Designing a nanobody against a DUF968 domain protein

A glutamine sits on a helix of the target, next to a phenylalanine and one turn from a leucine. Nearby loops carry isoleucines and arginines, giving this site a mix of greasy and positively charged surface. The target is a DUF968 domain-containing protein from Sphingomonadaceae, and the binder is a 126-residue nanobody.

Target sequence: MRVDTRPRIRNAGRPAEKSAPAFLQWVRSRRCILEKTGACSGKVRACHVDYAGDKGMGTKVSDRHSFPACDGHHDEQHRIGWRTFEAKYRIICLDLAAQFWRAWPGRLAWERKHD

Starting nanobody: QVQLVESGGGLVQAGDSLRLSCAASGRNPWFHNMAWFRQAPGKEREFVAAIIDAFDMPYYADSVRGRFTISKDNAKNTVNLRMNSLKSEDTAIYYCAATDWISVRSIKDEKLFDYWGQGTQVTVSS

Co-folded model of the target and the binder:
Amino acid sequence: MRVDTRPRIRNAGRPAEKSAPAFLQWVRSRRCILEKTGACSGKVRACHVDYAGDKGMGTKVSDRHSFPACDGHHDEQHRIGWRTFEAKYRIICLDLAAQFWRAWPGRLAWERKHD
Amino acid sequence: QVQLVESGGGLVQAGDSLRLSCAASGRNPWFHNMAWFRQAPGKEREFVAAIIDAFDMPYYADSVRGRFTISKDNAKNTVNLRMNSLKSEDTAIYYCAATDWISVRSIKDEKLFDYWGQGTQVTVSS
Repeated sequence: MRVDTRPRIRNAGRPAEKSAPAFLQWVRSRRCILEKTGACSGKVRACHVDYAGDKGMGTKVSDRHSFPACDGHHDEQHRIGWRTFEAKYRIICLDLAAQFWRAWPGRLAWERKHD
Repeated sequence: QVQLVESGGGLVQAGDSLRLSCAASGRNPWFHNMAWFRQAPGKEREFVAAIIDAFDMPYYADSVRGRFTISKDNAKNTVNLRMNSLKSEDTAIYYCAATDWISVRSIKDEKLFDYWGQGTQVTVSS
């Protein structure tokens, strides 16, 4: 008879102060930031800006560092990387994410709950 | 080639209103950000107002906030500046500018803008 005695290690989810699912839902309801290029495809996603300064080993970037991009542009960003993507489209995604956070109608309620 | 043409300038009295328009034409008439700058005689060109298309949000210099309103008409590819409660200090050549950059940190920096109109004179007398 085999008995598995190893302890289970649960993967940590995004901490509460980094989690804003209502913001991500609102971001997905926006237009792709590159809509005017005419090369959009698929649905609008919430794209996390992976190079934001709050990312560490074994942790995830805060949901607040997200911007809307369609599937096509989202996949392109992952394929070519941040520096190439931002140079190609002349954008600074971290700045755009901060502006979407500031524009989110739910921001003040979220901040009250997480202060 | 992208061309920006300003209109609506003129001579008005302090307290009056004026509406400037900027029409964009050319190969890529869709711009991500459009702005107004102004230059008074003997001074450097300064930021007045901008609109970031991705957020549909206006930005203003402190000196004009509450008096000026920037708006964009995507169907006509124009940007407008409604100027209320004009002061003699608003006397300047007003320039329309455009860029395909999307960055909020640099929206007030004229170096961000690749395309410029020839300018329209606004003169506010007392």

All structures and binding outcomes here are computed, and none has been tested by experiment. Residues are numbered sequentially along each chain, without an antibody numbering scheme. Every mutation is in the binder, usually in one of its loops, CDR1 to CDR3. Each trial is made on, and compared with, the best design so far. At first that is the starting nanobody, which cannot be placed reliably on the target.

Trial 1. Problem: What does Ile102 to Phe do in CDR3? Solution: Predicted affinity falls, and the mutation is dropped. Neither version has a trustworthy pose, so no contact explains why the aromatic ring fares worse.

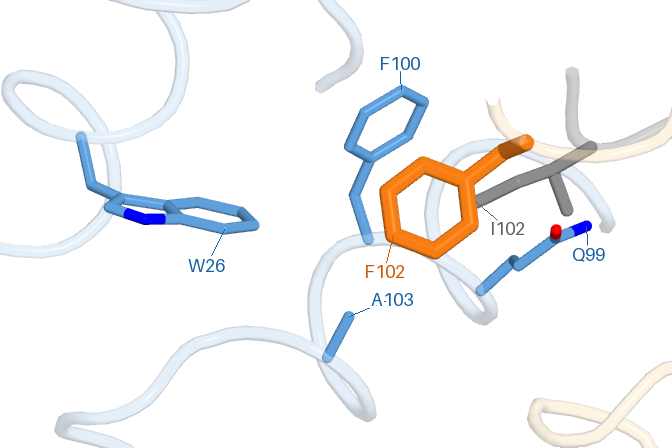
Ile102 to Phe near target Trp26, Gln99 and Phe100, with the old binder laid onto the new pose; close-ups show the old side chain gray, the new one orange and target residues blue. Here and below, any dashes link polar atoms that lie close in one sampled model; only those that persist from model to model count as bonds in the text.

Trial 2. Problem: How does Trp101 to Arg fare in CDR3? Solution: The variant is expected to be a weaker binder and is set aside. A broad ring gives way to a flexible positive side chain, but with both poses uncertain the cause is unknown.

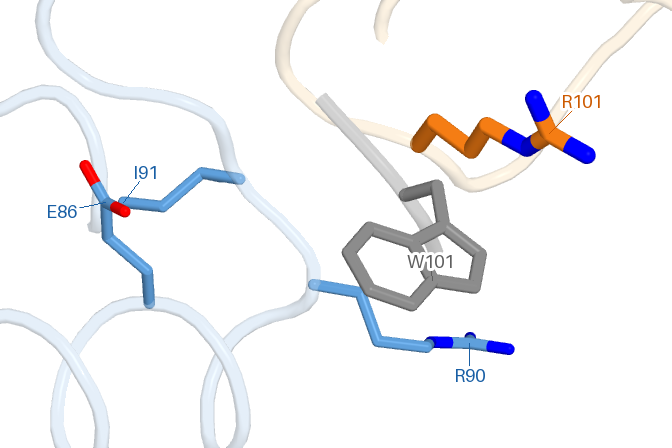
Trp101 to Arg, with target Glu86, Arg90 and Ile91.

Trial 3. Problem: What follows from Ala54 to Val in CDR2, with Ser103 to Leu and Val104 to Lys in CDR3? Solution: Predicted affinity is about the same, so the starting design stays. The added bulk and charge still yield no dependable interface.

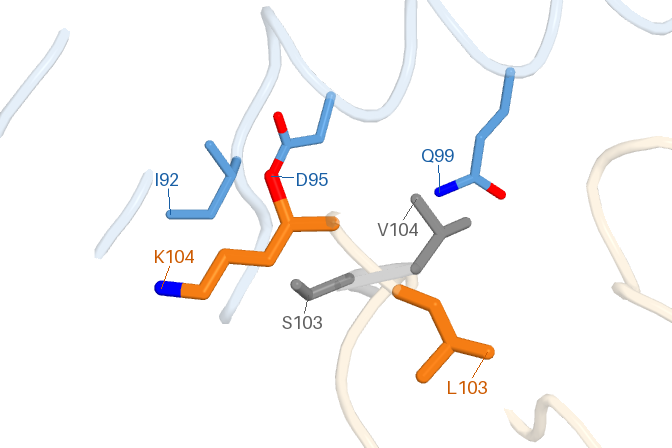
Ser103 to Leu and Val104 to Lys, with target Ile92, Asp95 and Gln99.

Trial 4. Problem: What about Phe55 to Val and Met57 to Asn in CDR2, with Asp100 to Asn in CDR3? Solution: Predicted affinity rises, and this becomes the best design so far. A credible pose appears, with Val55 against target Gln99 and Phe100, and Asn100 against target Arg90. Asn57 makes no lasting contact. A compact hydrophobic residue may suit the helix face better than a ring, though none of these mutations is tested alone.

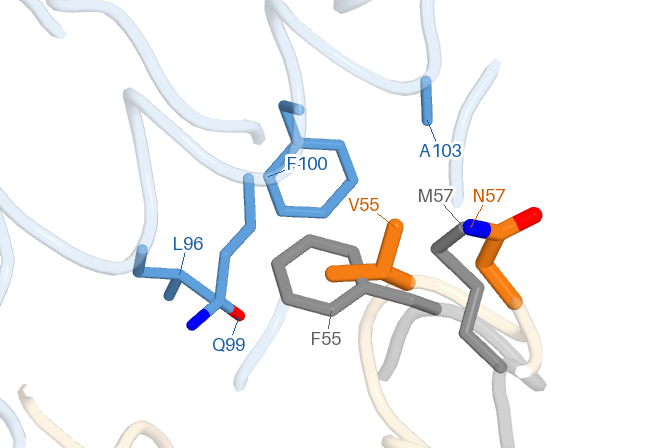
Phe55 to Val and Met57 to Asn, with target Leu96, Gln99, Phe100 and Ala103.

Trial 5. Problem: What is the effect of Tyr59 to Asn in CDR2, plus Trp101 to Tyr and Arg105 to Lys in CDR3? Solution: The variant is predicted to bind worse and is not kept. Position 59 still only grazes the target. The ring at 101 keeps target Arg90 but trades Ile91 for Ile92, which binder Ser103 now also meets. Lys105 stays against target Asp95 without the backbone hydrogen bond Arg105 made. These modest shifts single out no cause.

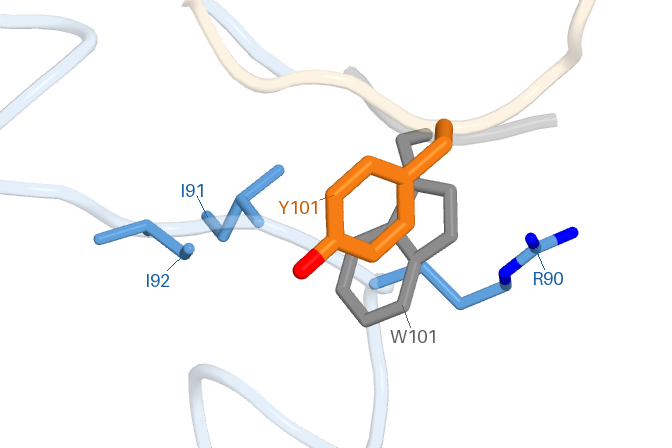
Trp101 to Tyr, with target Arg90, Ile91 and Ile92.

Trial 6. Problem: How do Asp53 to Lys, Tyr59 to Asn and Ile102 to Val fare together? Solution: Predicted affinity falls, and all are discarded. In CDR2, Asp53 had a salt bridge with target Lys36 and a backbone hydrogen bond to target Arg31. Lysine keeps neither, plausibly because these positive neighbours repel it. The pose shifts, Asn59 loses touch, and Val102 moves to target Gln99, giving up Ile91 and the backbone pairing with Arg90. A new hydrogen bond from binder Asn57 to target Gln99 does not compensate.

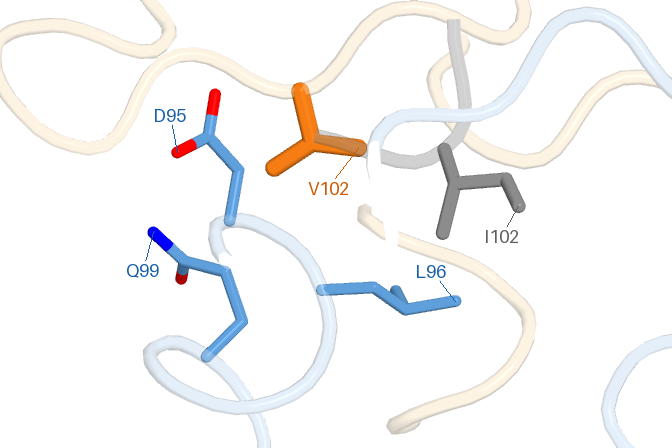
Ile102 to Val, with target Asp95, Leu96 and Gln99 and the old binder laid onto the new pose.

Trial 7. Problem: What comes of Trp30 to Leu in CDR1, with Val55 to Trp and Ser103 to Trp? Solution: The variant is expected to be a far weaker binder and is rejected. Trp30 had rested on target Thr37, Val55 on target Gln99 and Phe100, and Ser103 on target Leu96. Now no reliable pose remains. Tryptophans may crowd spots that held small residues, but the blame cannot be apportioned.

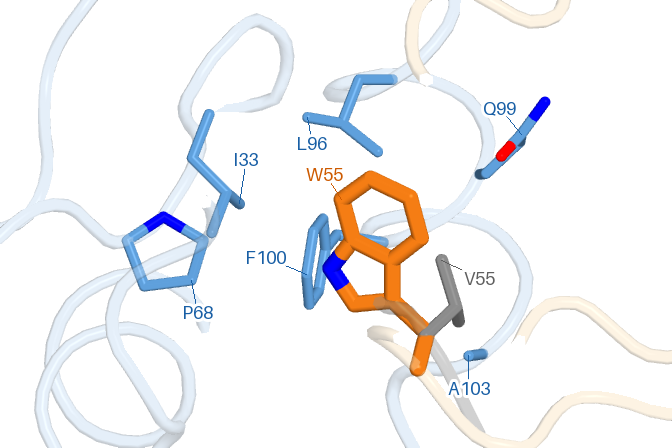
Val55 to Trp near target Leu96, Gln99 and Phe100, with the variant laid onto the earlier design's pose.

Trial 8. Problem: What do Ile52 to Ser and Ala54 to Leu in CDR2 do alongside Ser103 to Phe? Solution: This variant is predicted to bind worse and is left behind. Ile52 had lain against target Gln99, Ser103 had met target Leu96, and Ala54 had brushed target Arg31, Leu96 and Phe100. The pose becomes uncertain, perhaps through lost hydrophobic surface at 52 or crowding at 54 and 103.

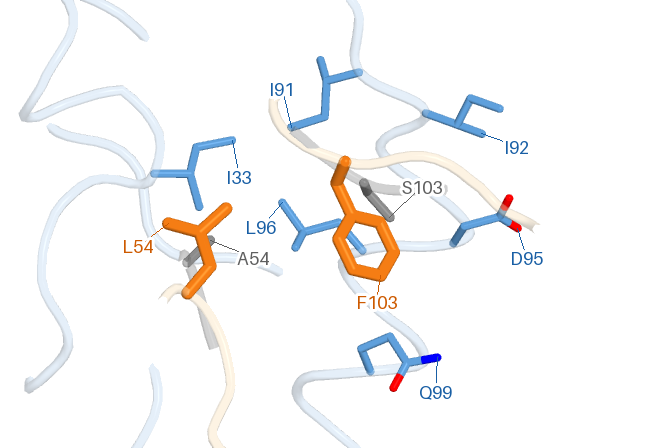
Ser103 to Phe and Ala54 to Leu, with target Ile33, Ile92, Leu96 and Gln99.

Trial 9. Problem: What results from Ile52 to Leu, Trp101 to Phe and Arg105 to Lys? Solution: Predicted affinity holds roughly level, and the trial 4 design stays. Leu52 still meets target Gln99, to which binder Tyr59 gains a hydrogen bond. Phe101 keeps target Arg90 but loses Ile91. Lys105 again lacks the backbone bond to target Asp95, so that loss need not be costly.

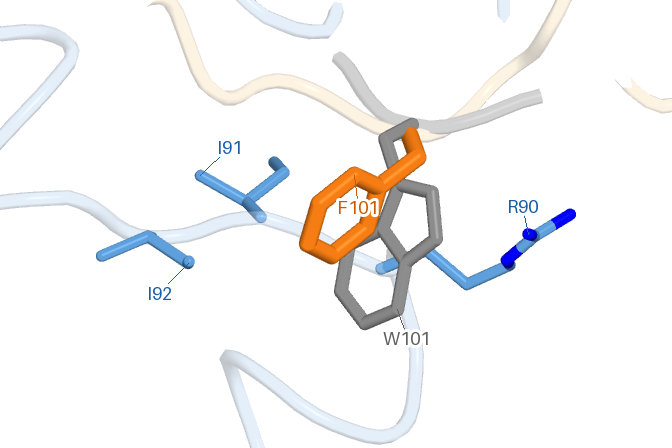
Trp101 to Phe, with target Arg90, Ile91 and Ile92.

Trial 10. Problem: What does Ile102 to Leu do alone? Solution: Expected binding is essentially unchanged, and isoleucine stays. Leucine preserves the backbone pairing with target Arg90 and the contact with Ile91, and also reaches target Ile33 and Leu96. Touching more residues does not guarantee a predicted gain.

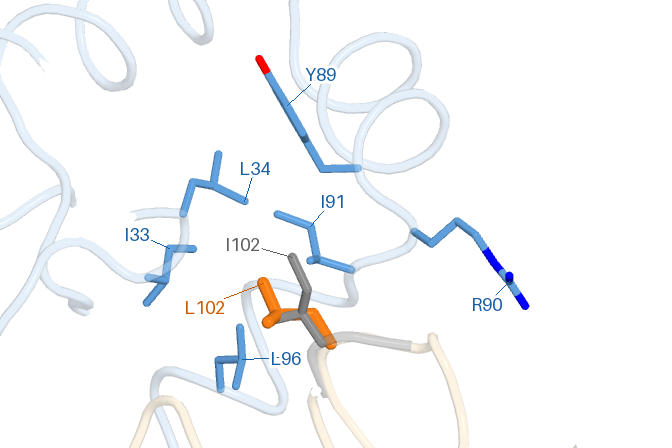
Ile102 to Leu, with target Ile33, Arg90, Ile91 and Leu96.

Trial 11. Problem: How do Ile52 to His, Tyr59 to Thr and Trp101 to His fare? Solution: Predicted affinity falls, and the set is dropped. The old residues touched target Gln99 from 52 and 59, and target Arg90 and Ile91 from 101. The variant has no dependable placement, perhaps because its more polar side chains cover those surfaces poorly.

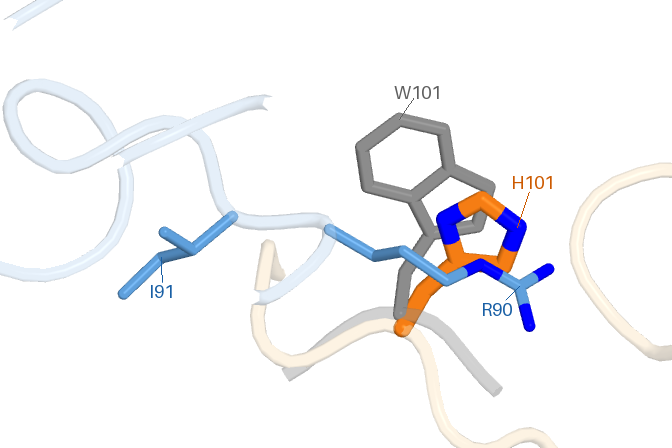
Trp101 to His, with target Arg90 and Ile91.

Trial 12. Problem: What happens with Asp53 to Ala alone? Solution: The variant is expected to be a weaker binder, so aspartate stays. Alanine cannot form the salt bridge with target Lys36, and the pose becomes unreliable. This isolated mutation suggests that the carboxylate helps anchor CDR2.

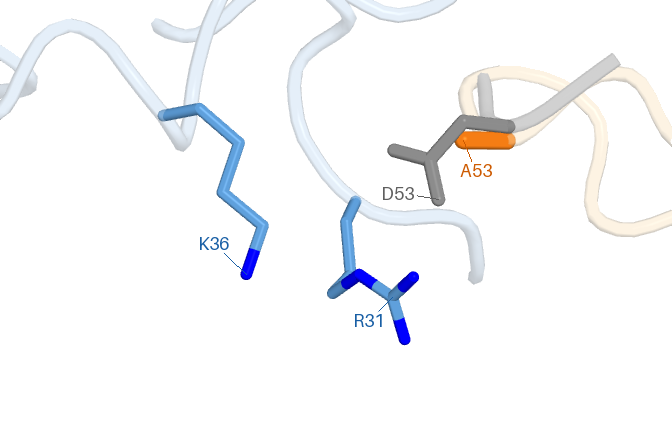
Asp53 to Ala, with target Arg31 and Lys36.

Trial 13. Problem: What follows from Phe31 to Asp in CDR1, with Asp53 to Thr and Val104 to Ile? Solution: The variant is predicted to bind worse and is not kept. Asp31 forms a salt bridge with target Lys36, which the phenylalanine only grazed, but Thr53 loses the aspartate's contacts. Ile104 lacks valine's backbone hydrogen bond to target Gln99. An acid at 31 apparently cannot offset these losses.

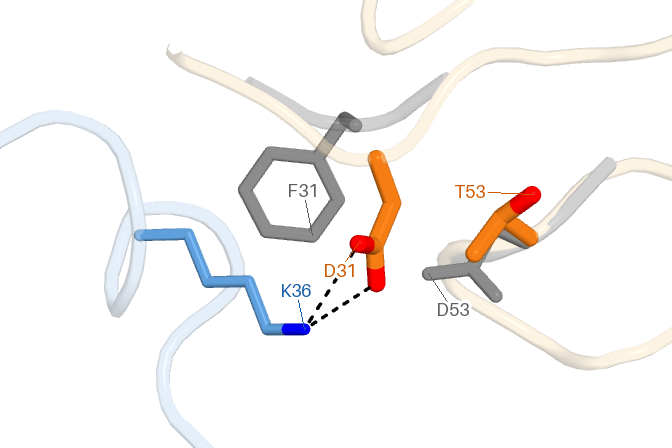
Phe31 to Asp and Asp53 to Thr, with target Lys36 and the old binder laid onto the new pose.

Trial 14. Problem: What about Ile52 to Val and Pro58 to Thr in CDR2, with Ile102 to Phe? Solution: Predicted affinity rises, giving a new best design so far. Val52 loosens contact with target Gln99, and Thr58 brushes target Arg102, where proline had no lasting contact. Phe102 keeps the backbone pairing with target Arg90 and spreads from Ile91 across Asp95, Leu96 and Gln99. Binder His32 and Asn57 gain hydrogen bonds to the backbones of target Tyr89 and Gln99 respectively, while Asp53 loses its bond to target Arg31. The ring may fill this surface well, but it is not isolated here, and trial 1 suggests its value depends on context.

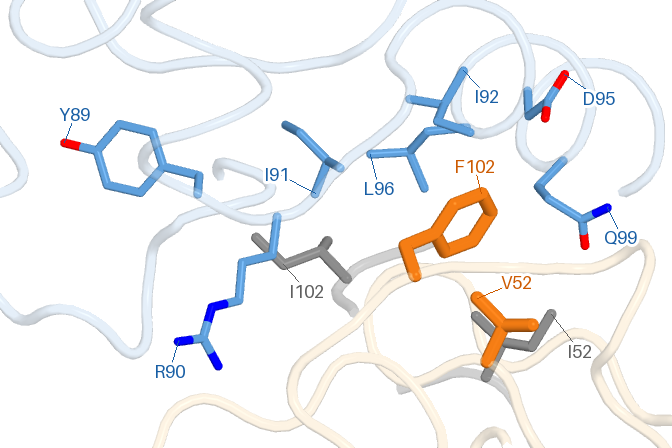
Ile102 to Phe and Ile52 to Val, with target Arg90, Ile91, Asp95, Leu96 and Gln99.

Trial 15. Problem: What does Trp30 to Leu do alone? Solution: Predicted affinity rises sharply, and the mutation is carried forward. Tryptophan pressed against target Leu34 and Lys36, whereas leucine lightly touches these, Ile33 and Thr37. Binder Ala54 now rests on target Ile33, so the smaller residue may let the loops settle. This hints that the new tryptophans caused the fall in trial 7, although the background differs.

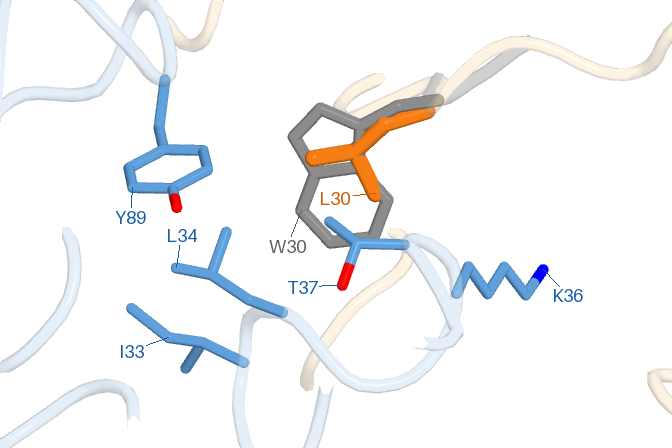
Trp30 to Leu, with target Ile33, Leu34, Lys36 and Thr37.

Trial 16. Problem: What is the effect of Asn33 to Val in CDR1? Solution: The variant is expected to be a stronger binder and becomes the best design so far. Neither residue holds contact with the target, so the effect is probably indirect, perhaps through loop shape. The backbones of binder Asn100 and Phe102 gain hydrogen bonds to target Arg90 and Ile92 respectively. Binder Tyr59 settles against target Gln99 as Val104 leaves it.

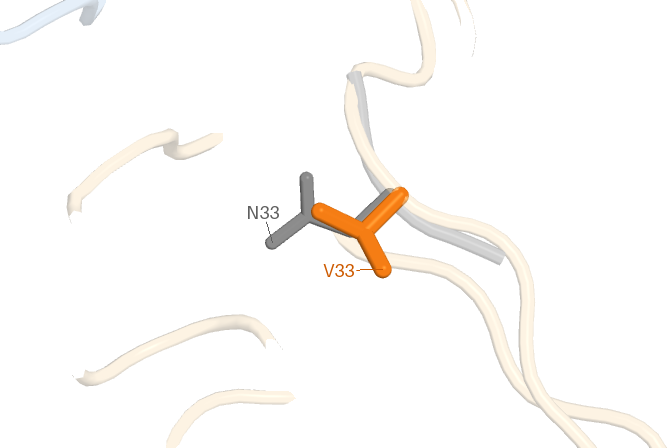
Asn33 to Val, with no target residue close enough to be drawn.

Trial 17. Problem: What comes of Thr99 to Ser, Trp101 to Tyr and Val104 to Leu in CDR3? Solution: Predicted affinity stays about the same, and the set is not adopted. Position 99 remains out of contact, and Tyr101 covers target Arg90 and Ile92 as tryptophan did. Leu104 keeps the backbone bond to target Asp95 and adds contact with Gln99. These conservative swaps appear to be tolerated.

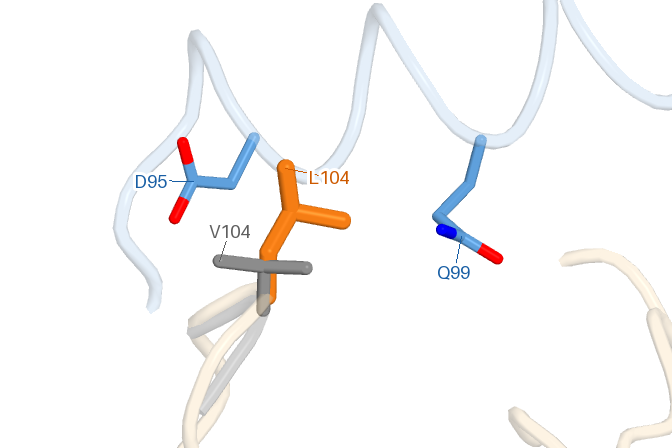
Val104 to Leu, with target Asp95 and Gln99.

The overall best is the trial 16 design, which carries the mutations from trials 4, 14, 15 and 16. It has a confidently modelled interface and is predicted to bind far better than the start.

Final nanobody: QVQLVESGGGLVQAGDSLRLSCAASGRNPLFHVMAWFRQAPGKEREFVAAIVDAVDNTYYADSVRGRFTISKDNAKNTVNLRMNSLKSEDTAIYYCAATNWFSVRSIKDEKLFDYWGQGTQVTVSS

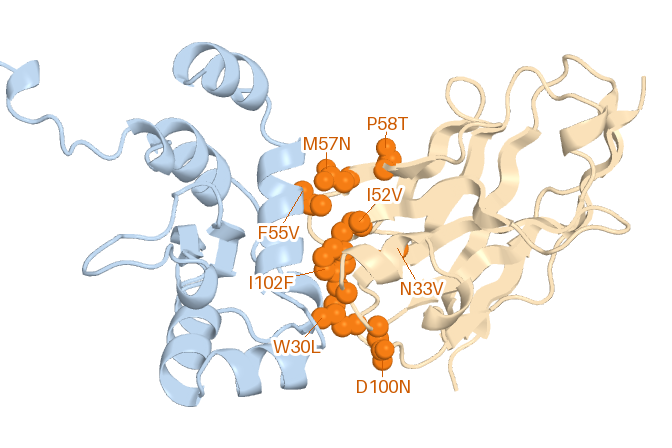
The whole final complex, with the target pale blue, the binder pale orange and side chains that differ from the start as orange spheres.

The predictions favor a CDR3 that lies along the target from Arg90 to Asp95, held by backbone hydrogen bonds from binder positions 100, 102 and 104. It carries a neutral amide at 100 and a large aromatic at 101. Position 102 suits a hydrophobic residue, here phenylalanine spanning target Ile91, Leu96 and Gln99.

In CDR2 they favor acids facing the target's positive patch: Asp53 pairs with target Lys36, and Asp56 with target Arg31. Compact Ala54 and Val55 meet target Ile33 and Phe100 respectively, while Asn57 and Tyr59 hydrogen-bond to target Gln99. In CDR1 they favor leucine over tryptophan at 30 and valine at 33, with His32 reaching the backbone of target Tyr89.

The predictions argue most directly against removing the acid at binder position 53. Less certainly, since these mutations came in groups, they discourage large aromatics at 55 and 103 and polar residues at 52.